# Interface edits in a minibinder for a polymerase beta nucleotidyltransferase domain

The target is a polymerase beta nucleotidyltransferase domain-containing protein from Bacillota.

Target sequence: MDKELLDRFKAFLIKKDNIVFAYVFGSFVSGTQTKDSDVDFAVYLSKVDIDAAEYLGMKVELMDIAKRDVDIVILNSANPLVKNEIFGSGVRLFSKDEELESDFIVKSLFEYEDMKKYYKLSYDTMIERLRKEVSDNG

Starting binder: MEDKEKIVDKFAERIGKFFKMIRGLDPKIVLKKMEKYAEEREGKNSLTQEALIAFLRVYIAEGDNDDDDKKIFKMIKKIIKKSGNYDEMEKELQ

A model of the two together, with the target as the first chain:
Amino acid sequence: MDKELLDRFKAFLIKKDNIVFAYVFGSFVSGTQTKDSDVDFAVYLSKVDIDAAEYLGMKVELMDIAKRDVDIVILNSANPLVKNEIFGSGVRLFSKDEELESDFIVKSLFEYEDMKKYYKLSYDTMIERLRKEVSDNG
Amino acid sequence: MEDKEKIVDKFAERIGKFFKMIRGLDPKIVLKKMEKYAEEREGKNSLTQEALIAFLRVYIAEGDNDDDDKKIFKMIKKIIKKSGNYDEMEKELQ
């Protein structure tokens, strides 16, 4: 993993007042990247109302630094599966507020566990109903 | 016996993944947050959530700065073996 490149990503993003903390994740950090792989960023915003020009400008600057396409995930509204991947295998670029970051990550962990538990229960219930319907018709 | 050891290893790996999520954070802050959310849920917590809280308590109490992955894995296994909840561990691994 390119340490100097990570430092350049950090140096750019940390200057954005609206970004509280940021991660890089996906194939770039897992060592499975190719020259065609996007670089995936995740940012937590102090104000979730980011306009399109600001978002696009950030994407363009990161593309220039990375010399390839990038994707930027807004953590504030990301689903629990995506957040679990980001925090589980991503690399923190910086954090301006460890208390807020800790709270968000812990909440993410609880959300992920609840969703997984609910999903399994839902699947088992569906299978049980199908078995009953087959038995009753036989 | 070997089936139980396989379950413990897989469950400990699961707890280890969650520990990785918080590794760059102050574990005292994280534990305080986790305990607050677990308490608010009034016993609706998974074994995974409870095991992670129990692990963090031990991790903080031992106070050693050695974050060797093998040492962490052994600490987690010791904690989850004490519970004896092998059926629930297997259920949550699925």

All structures and outcomes here are computed, and none has been confirmed by experiment.

## The first two helices and their neighbors

All told, the M21L+Y37F variant is predicted to bind more weakly than the starting design. Leucine keeps methionine's contact with target F87 and adds G88 and L109. Phenylalanine stays against target V106 and F110 and reaches K107, but lacks the hydroxyl that bonded to D103. Either edit could be responsible, and the starting design remains the running best.

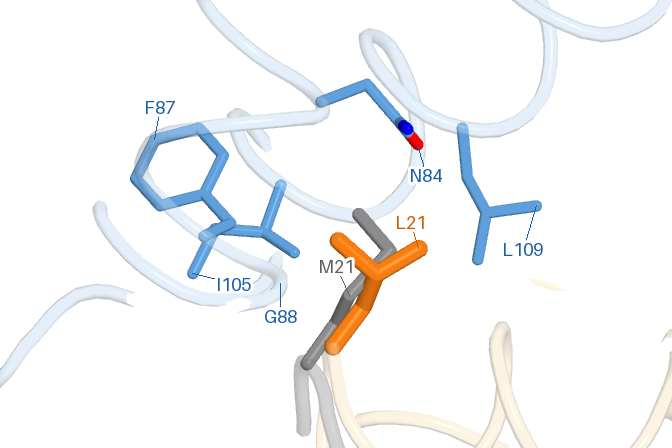
M21L near target N84, F87, G88, I105 and L109, with the old side chain gray, the new one orange and target residues blue. Dashes in these pictures mark polar contacts in a single prediction; some don't hold up in repeat predictions, and the text doesn't count them.

F18Q is a predicted gain for binding and becomes the running best. In the first helix, phenylalanine lay against target L109, Y112 and E113. Glutamine gives up Y112, retains L109 and hydrogen-bonds to E113. An amide probably suits the neighboring carboxylate better than an aromatic ring does.

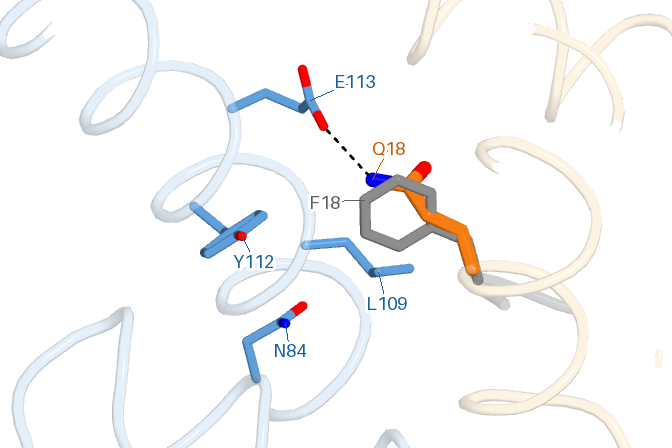
F18Q with target N84, L109, Y112 and E113.

Taken as a pair, K33Q+T48S appears binding-neutral in the prediction and is not kept. Glutamine trades lysine's salt bridge to target E99 and contact with V106 for hydrogen bonds to S102 and the backbone of E99 and D103. Serine hydrogen-bonds to target E113, where threonine only rested. The new bonds may offset what is lost.

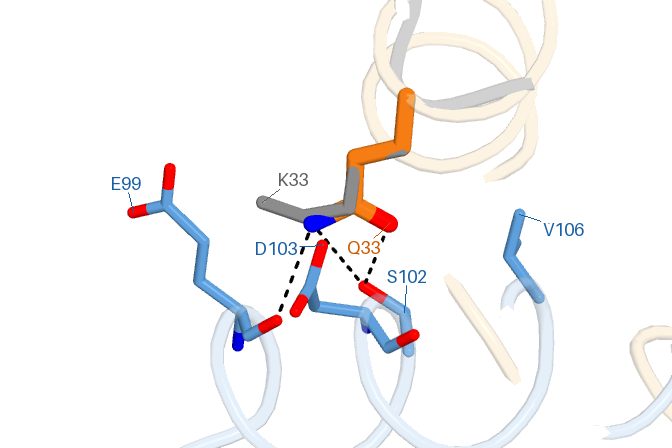
K33Q with target E99, S102, D103 and V106.

Consider I29K+S46Q, which is expected to hurt binding and is dropped. Lysine only grazes target E99, which isoleucine lay against, and binder K33 also loses its packing there. The loop glutamine engages target E113 and K117 more closely than serine did, bonding to the E113 backbone. The losses around E99 may outweigh this gain.

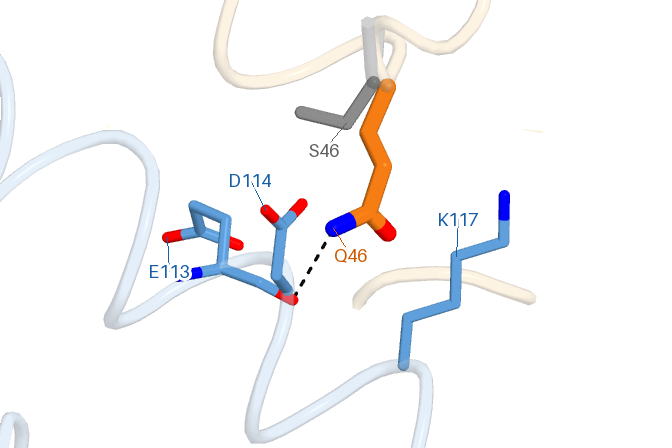
S46Q with target E113, D114 and K117.

## The last helix and the ends of the binding face

With K91A+E92I present, the binder's modelled hold on the target stays about the same, so the running best stands. Alanine, like lysine, merely brushes target K120. Isoleucine removes a negative charge near target E113 but finds no lasting partner. That apparent repulsion seems to matter little.

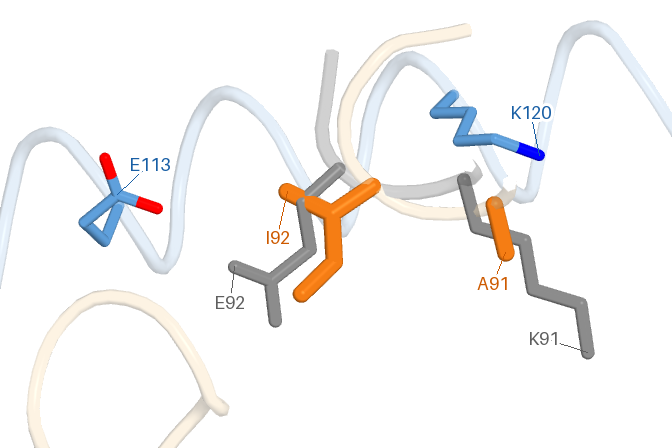
K91A and E92I with target E113 and K120.

For I29L+R41D, predicted binding is essentially unchanged relative to the running best, which is retained. Leucine keeps target E99 and adds S102, which binder K33 relinquishes. Aspartate loses arginine's contact with target F110 and replaces its salt bridge to D114 with a like-charge pairing. Either R41 is dispensable or the leucine compensates.

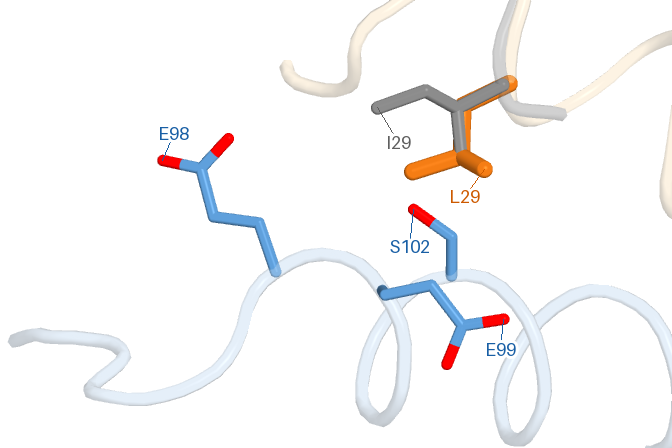
I29L with target E98, E99 and S102.

Overall, the D26W variant is predicted to bind far more weakly and is discarded. In the running best, this loop aspartate has no persistent target contact, whereas tryptophan lies against target E98 and hydrogen-bonds to it. These contacts do not explain the loss. Aspartate may help shape the turn between the first two helices.

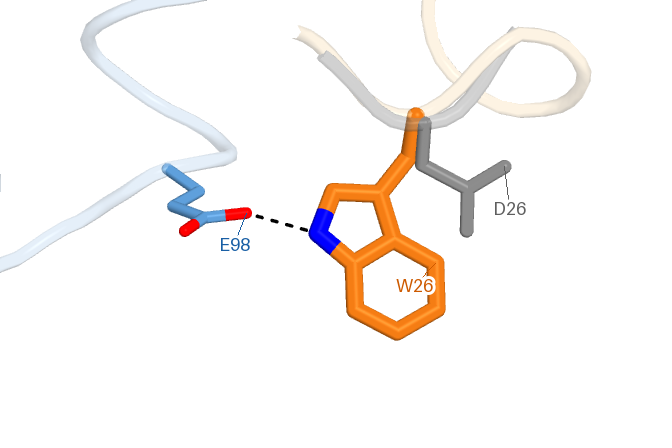
D26W with target E98.

R41S+E92H is a predicted loss for binding and is set aside. Serine abandons target F110 and D114, histidine only skims target E113, and binder R14 loses its salt bridge to E113. Since R41 and E92 were each replaced in earlier neutral variants, losing either residue is not a sufficient explanation.

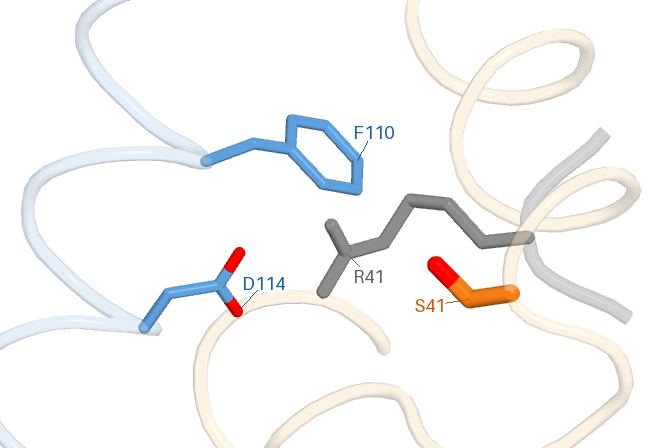
R41S with target F110 and D114.

## Around target V106 and F110

Taken together, M34K+Y37I appears to disfavor binding in the model and is not adopted. Methionine covered target V106 and F110, but lysine reaches only V106, which binder V30 now also meets. Isoleucine preserves tyrosine's contacts with target K107 and F110. Placing a charge against this hydrophobic patch is a plausible cause.

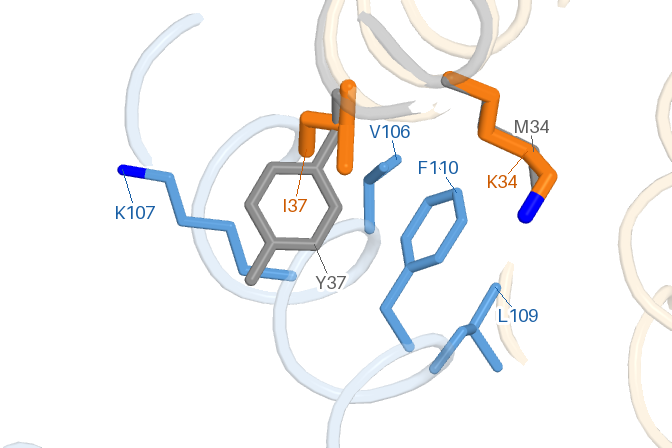
M34K and Y37I with target V106, K107, L109 and F110.

Next is M34V+A38F, which is expected to leave binding much as it was and is not carried forward. Valine maintains methionine's contacts with target V106 and F110, suggesting that a smaller hydrophobic residue can serve. Phenylalanine, despite its size, makes less contact with target F110 than alanine did.

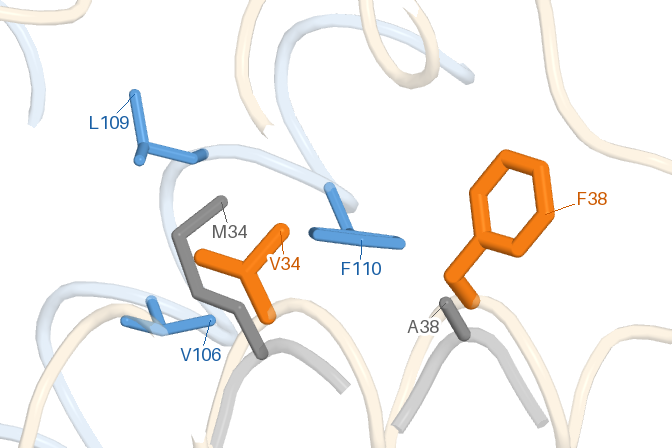
M34V and A38F with target V106, L109 and F110.

With K33R+A38L present, the binder's predicted hold loosens sharply, and the pair is rejected. Arginine keeps target V106 and forms a salt bridge with D103, but leaves E99 and S102. Leucine, unlike alanine, only grazes target F110. Phenylalanine was tolerated at binder position 38, so bulk alone is an unlikely cause. The arginine's shift may contribute, though neither edit is isolated.

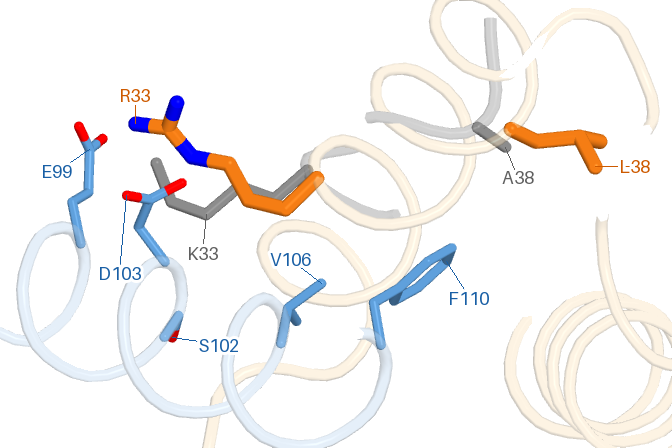
K33R and A38L with target E99, S102, D103, V106 and F110.

## The polar rim and the loops

For R14Q+E92S, computed binding is about level with the running best, which stays. Glutamine gives up arginine's salt bridge to target E113 but also removes a positive charge near K116. Serine removes the like-charge pairing with target E113, and binder S46 gains a hydrogen bond to that glutamate. These changes may roughly cancel.

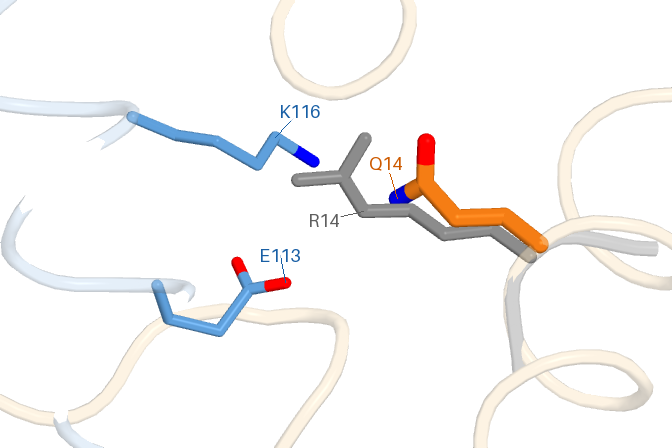
R14Q with target E113 and K116.

On balance, the M21Q+Y37R variant is predicted to bind more strongly and becomes the running best. Glutamine keeps methionine's contacts with target N84, F87 and L109, adds G88, and hydrogen-bonds to N84. Arginine retains tyrosine's contacts with target K107 and F110 and adds a salt bridge to D103. Both pair a nonpolar stem with a polar tip, which may explain the contrast with M21L+Y37F, although the credit cannot be divided.

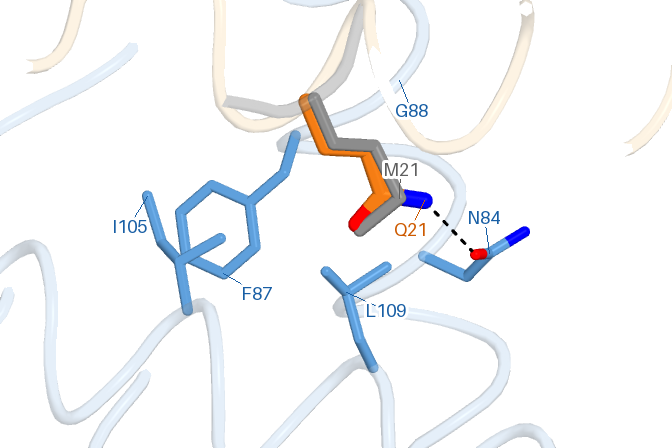
M21Q with target N84, F87, G88, I105 and L109.

K44L is binding-neutral by prediction and is not retained. The loop lysine made a backbone hydrogen bond to target K117, while leucine has no consistent contact. That bond appears to contribute little.

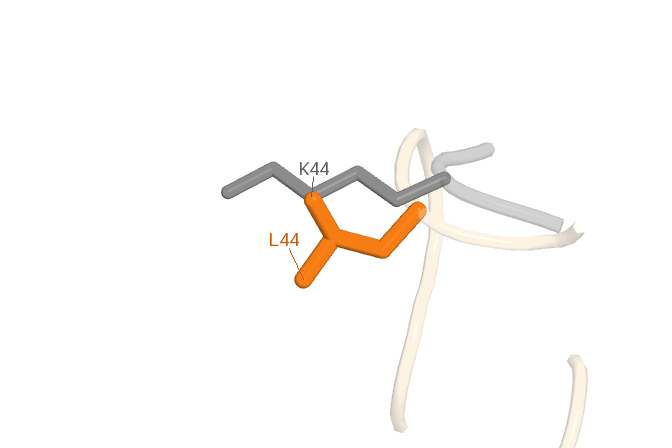
K44L, with no target residue near enough to be drawn.

As a pair, G24H+I29T appears to favor binding in the prediction and becomes the running best. Glycine offered a backbone hydrogen bond to target R92. Histidine instead lies against R92 and hydrogen-bonds to target Y23 and E101, while binder I22 gains contact with I105. Threonine, like isoleucine, only skims target E99 and S102. The contacts point toward histidine, but it is not tested alone.

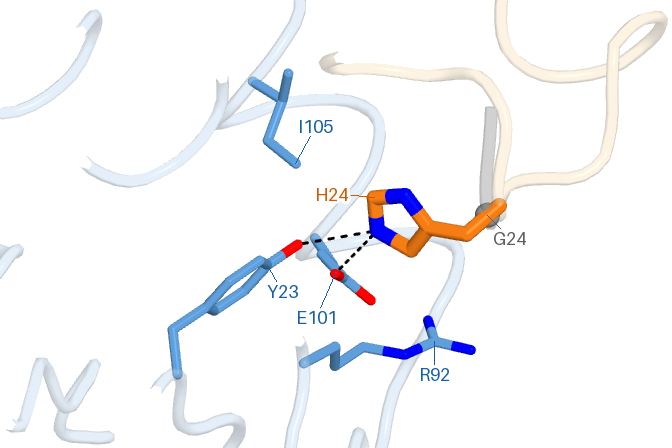
G24H with target Y23, R92, E101 and I105.

We turn to D26M+M34Q, which is expected to hurt binding badly and is discarded. Aspartate lightly touched target E98 and methionine covered V106 and F110, but the variant has no reliable modelled arrangement from which to read new contacts. A disturbed turn, as suspected for D26W, or a polar group on the hydrophobic patch, as with M34K, could be responsible.

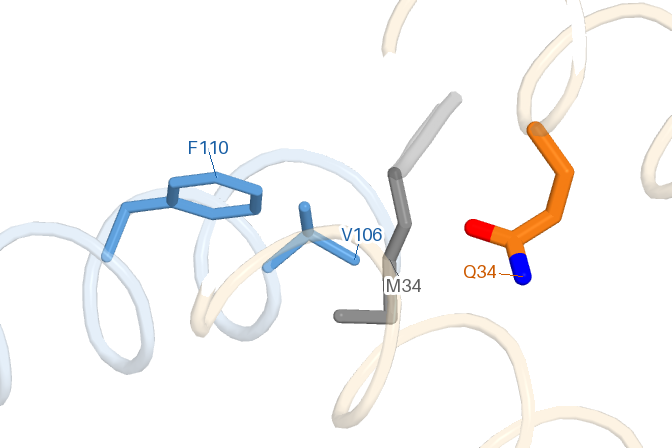
M34Q with target V106 and F110, the variant overlaid on the earlier design's pose.

## Around target E113

With K32R+T48L present, predicted binding holds roughly steady, and the running best is unchanged. Neither residue at binder position 32 keeps a target contact, and leucine meets target E113 more lightly than threonine did. Binder R14 loses its salt bridge to E113 and I22 leaves target I105, perhaps offset by binder E92 no longer sitting near E113.

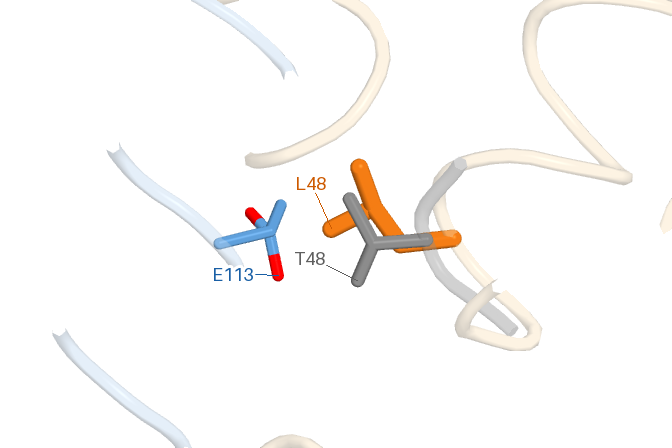
T48L with target E113.

For R14H+I22V, the prediction shows no real change relative to the running best, so neither edit is kept. Histidine replaces the salt bridge to target E113 with a hydrogen bond and avoids the like charge of K116. The shorter valine only brushes target I105, where isoleucine sat closely, while binder E92 gains a backbone hydrogen bond to K116. Arginine again seems replaceable.

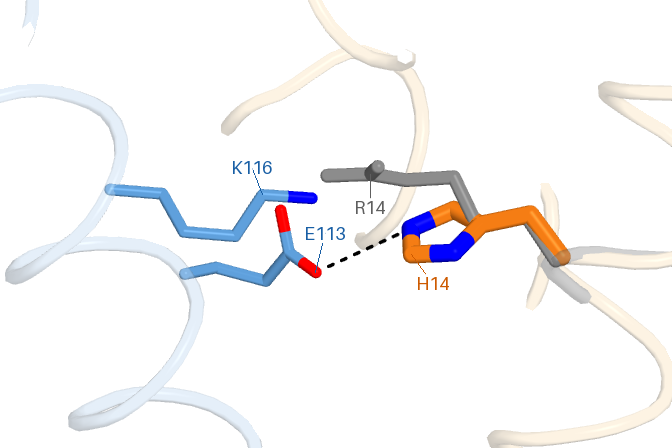
R14H with target E113 and K116.

## The assembled interface

The best design overall carries F18Q+M21Q+G24H+I29T+Y37R. It is predicted to bind far better than the starting design, with a confidently modelled interface.

Final binder: MEDKEKIVDKFAERIGKQFKQIRHLDPKTVLKKMEKRAEEREGKNSLTQEALIAFLRVYIAEGDNDDDDKKIFKMIKKIIKKSGNYDEMEKELQ

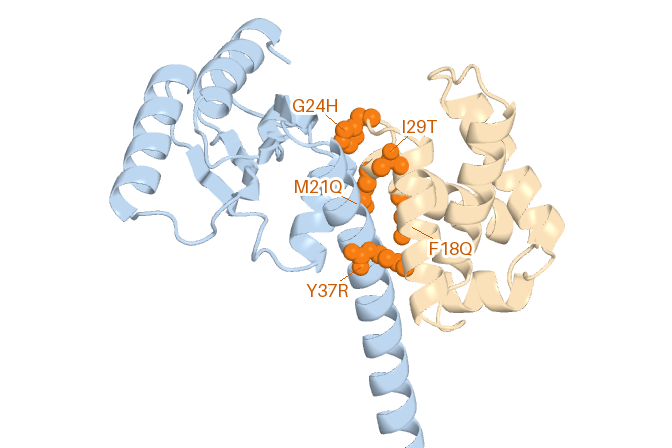
The whole final complex, with the target pale blue, the binder pale orange and side chains that differ from the start as orange spheres.

The predictions favor a hydrophobic center surrounded by well-matched polar groups. At the center, binder position 34 covers target V106 and F110 and appears to need a nonpolar residue, such as methionine or valine. Binder R41 and Q49 also rest against F110, and enlarging A38 brings no evident benefit.

Around it, the favored side chains both pack and bond. Glutamine at binder position 18 spans target L109 and E113, the only gain traced to a single edit. Paired edits support glutamine at 21 for target N84 and F87, arginine at 37 for D103 and F110, and histidine at 24 for Y23, R92 and E101. Lysine at binder position 33 serves the acidic E99 and D103, with glutamine tolerated. Binder positions 14, 32, 44, 48 and 91 seem permissive.

The predictions argue against replacing binder D26, despite its scant contact with the target. With less certainty, since the edits came in pairs, they also disfavor charged or polar residues at 34, lysine at 29, and the combinations K33R+A38L, M21L+Y37F and R41S+E92H. Added contacts, or the removal of a nearby like charge, do not by themselves ensure stronger predicted binding.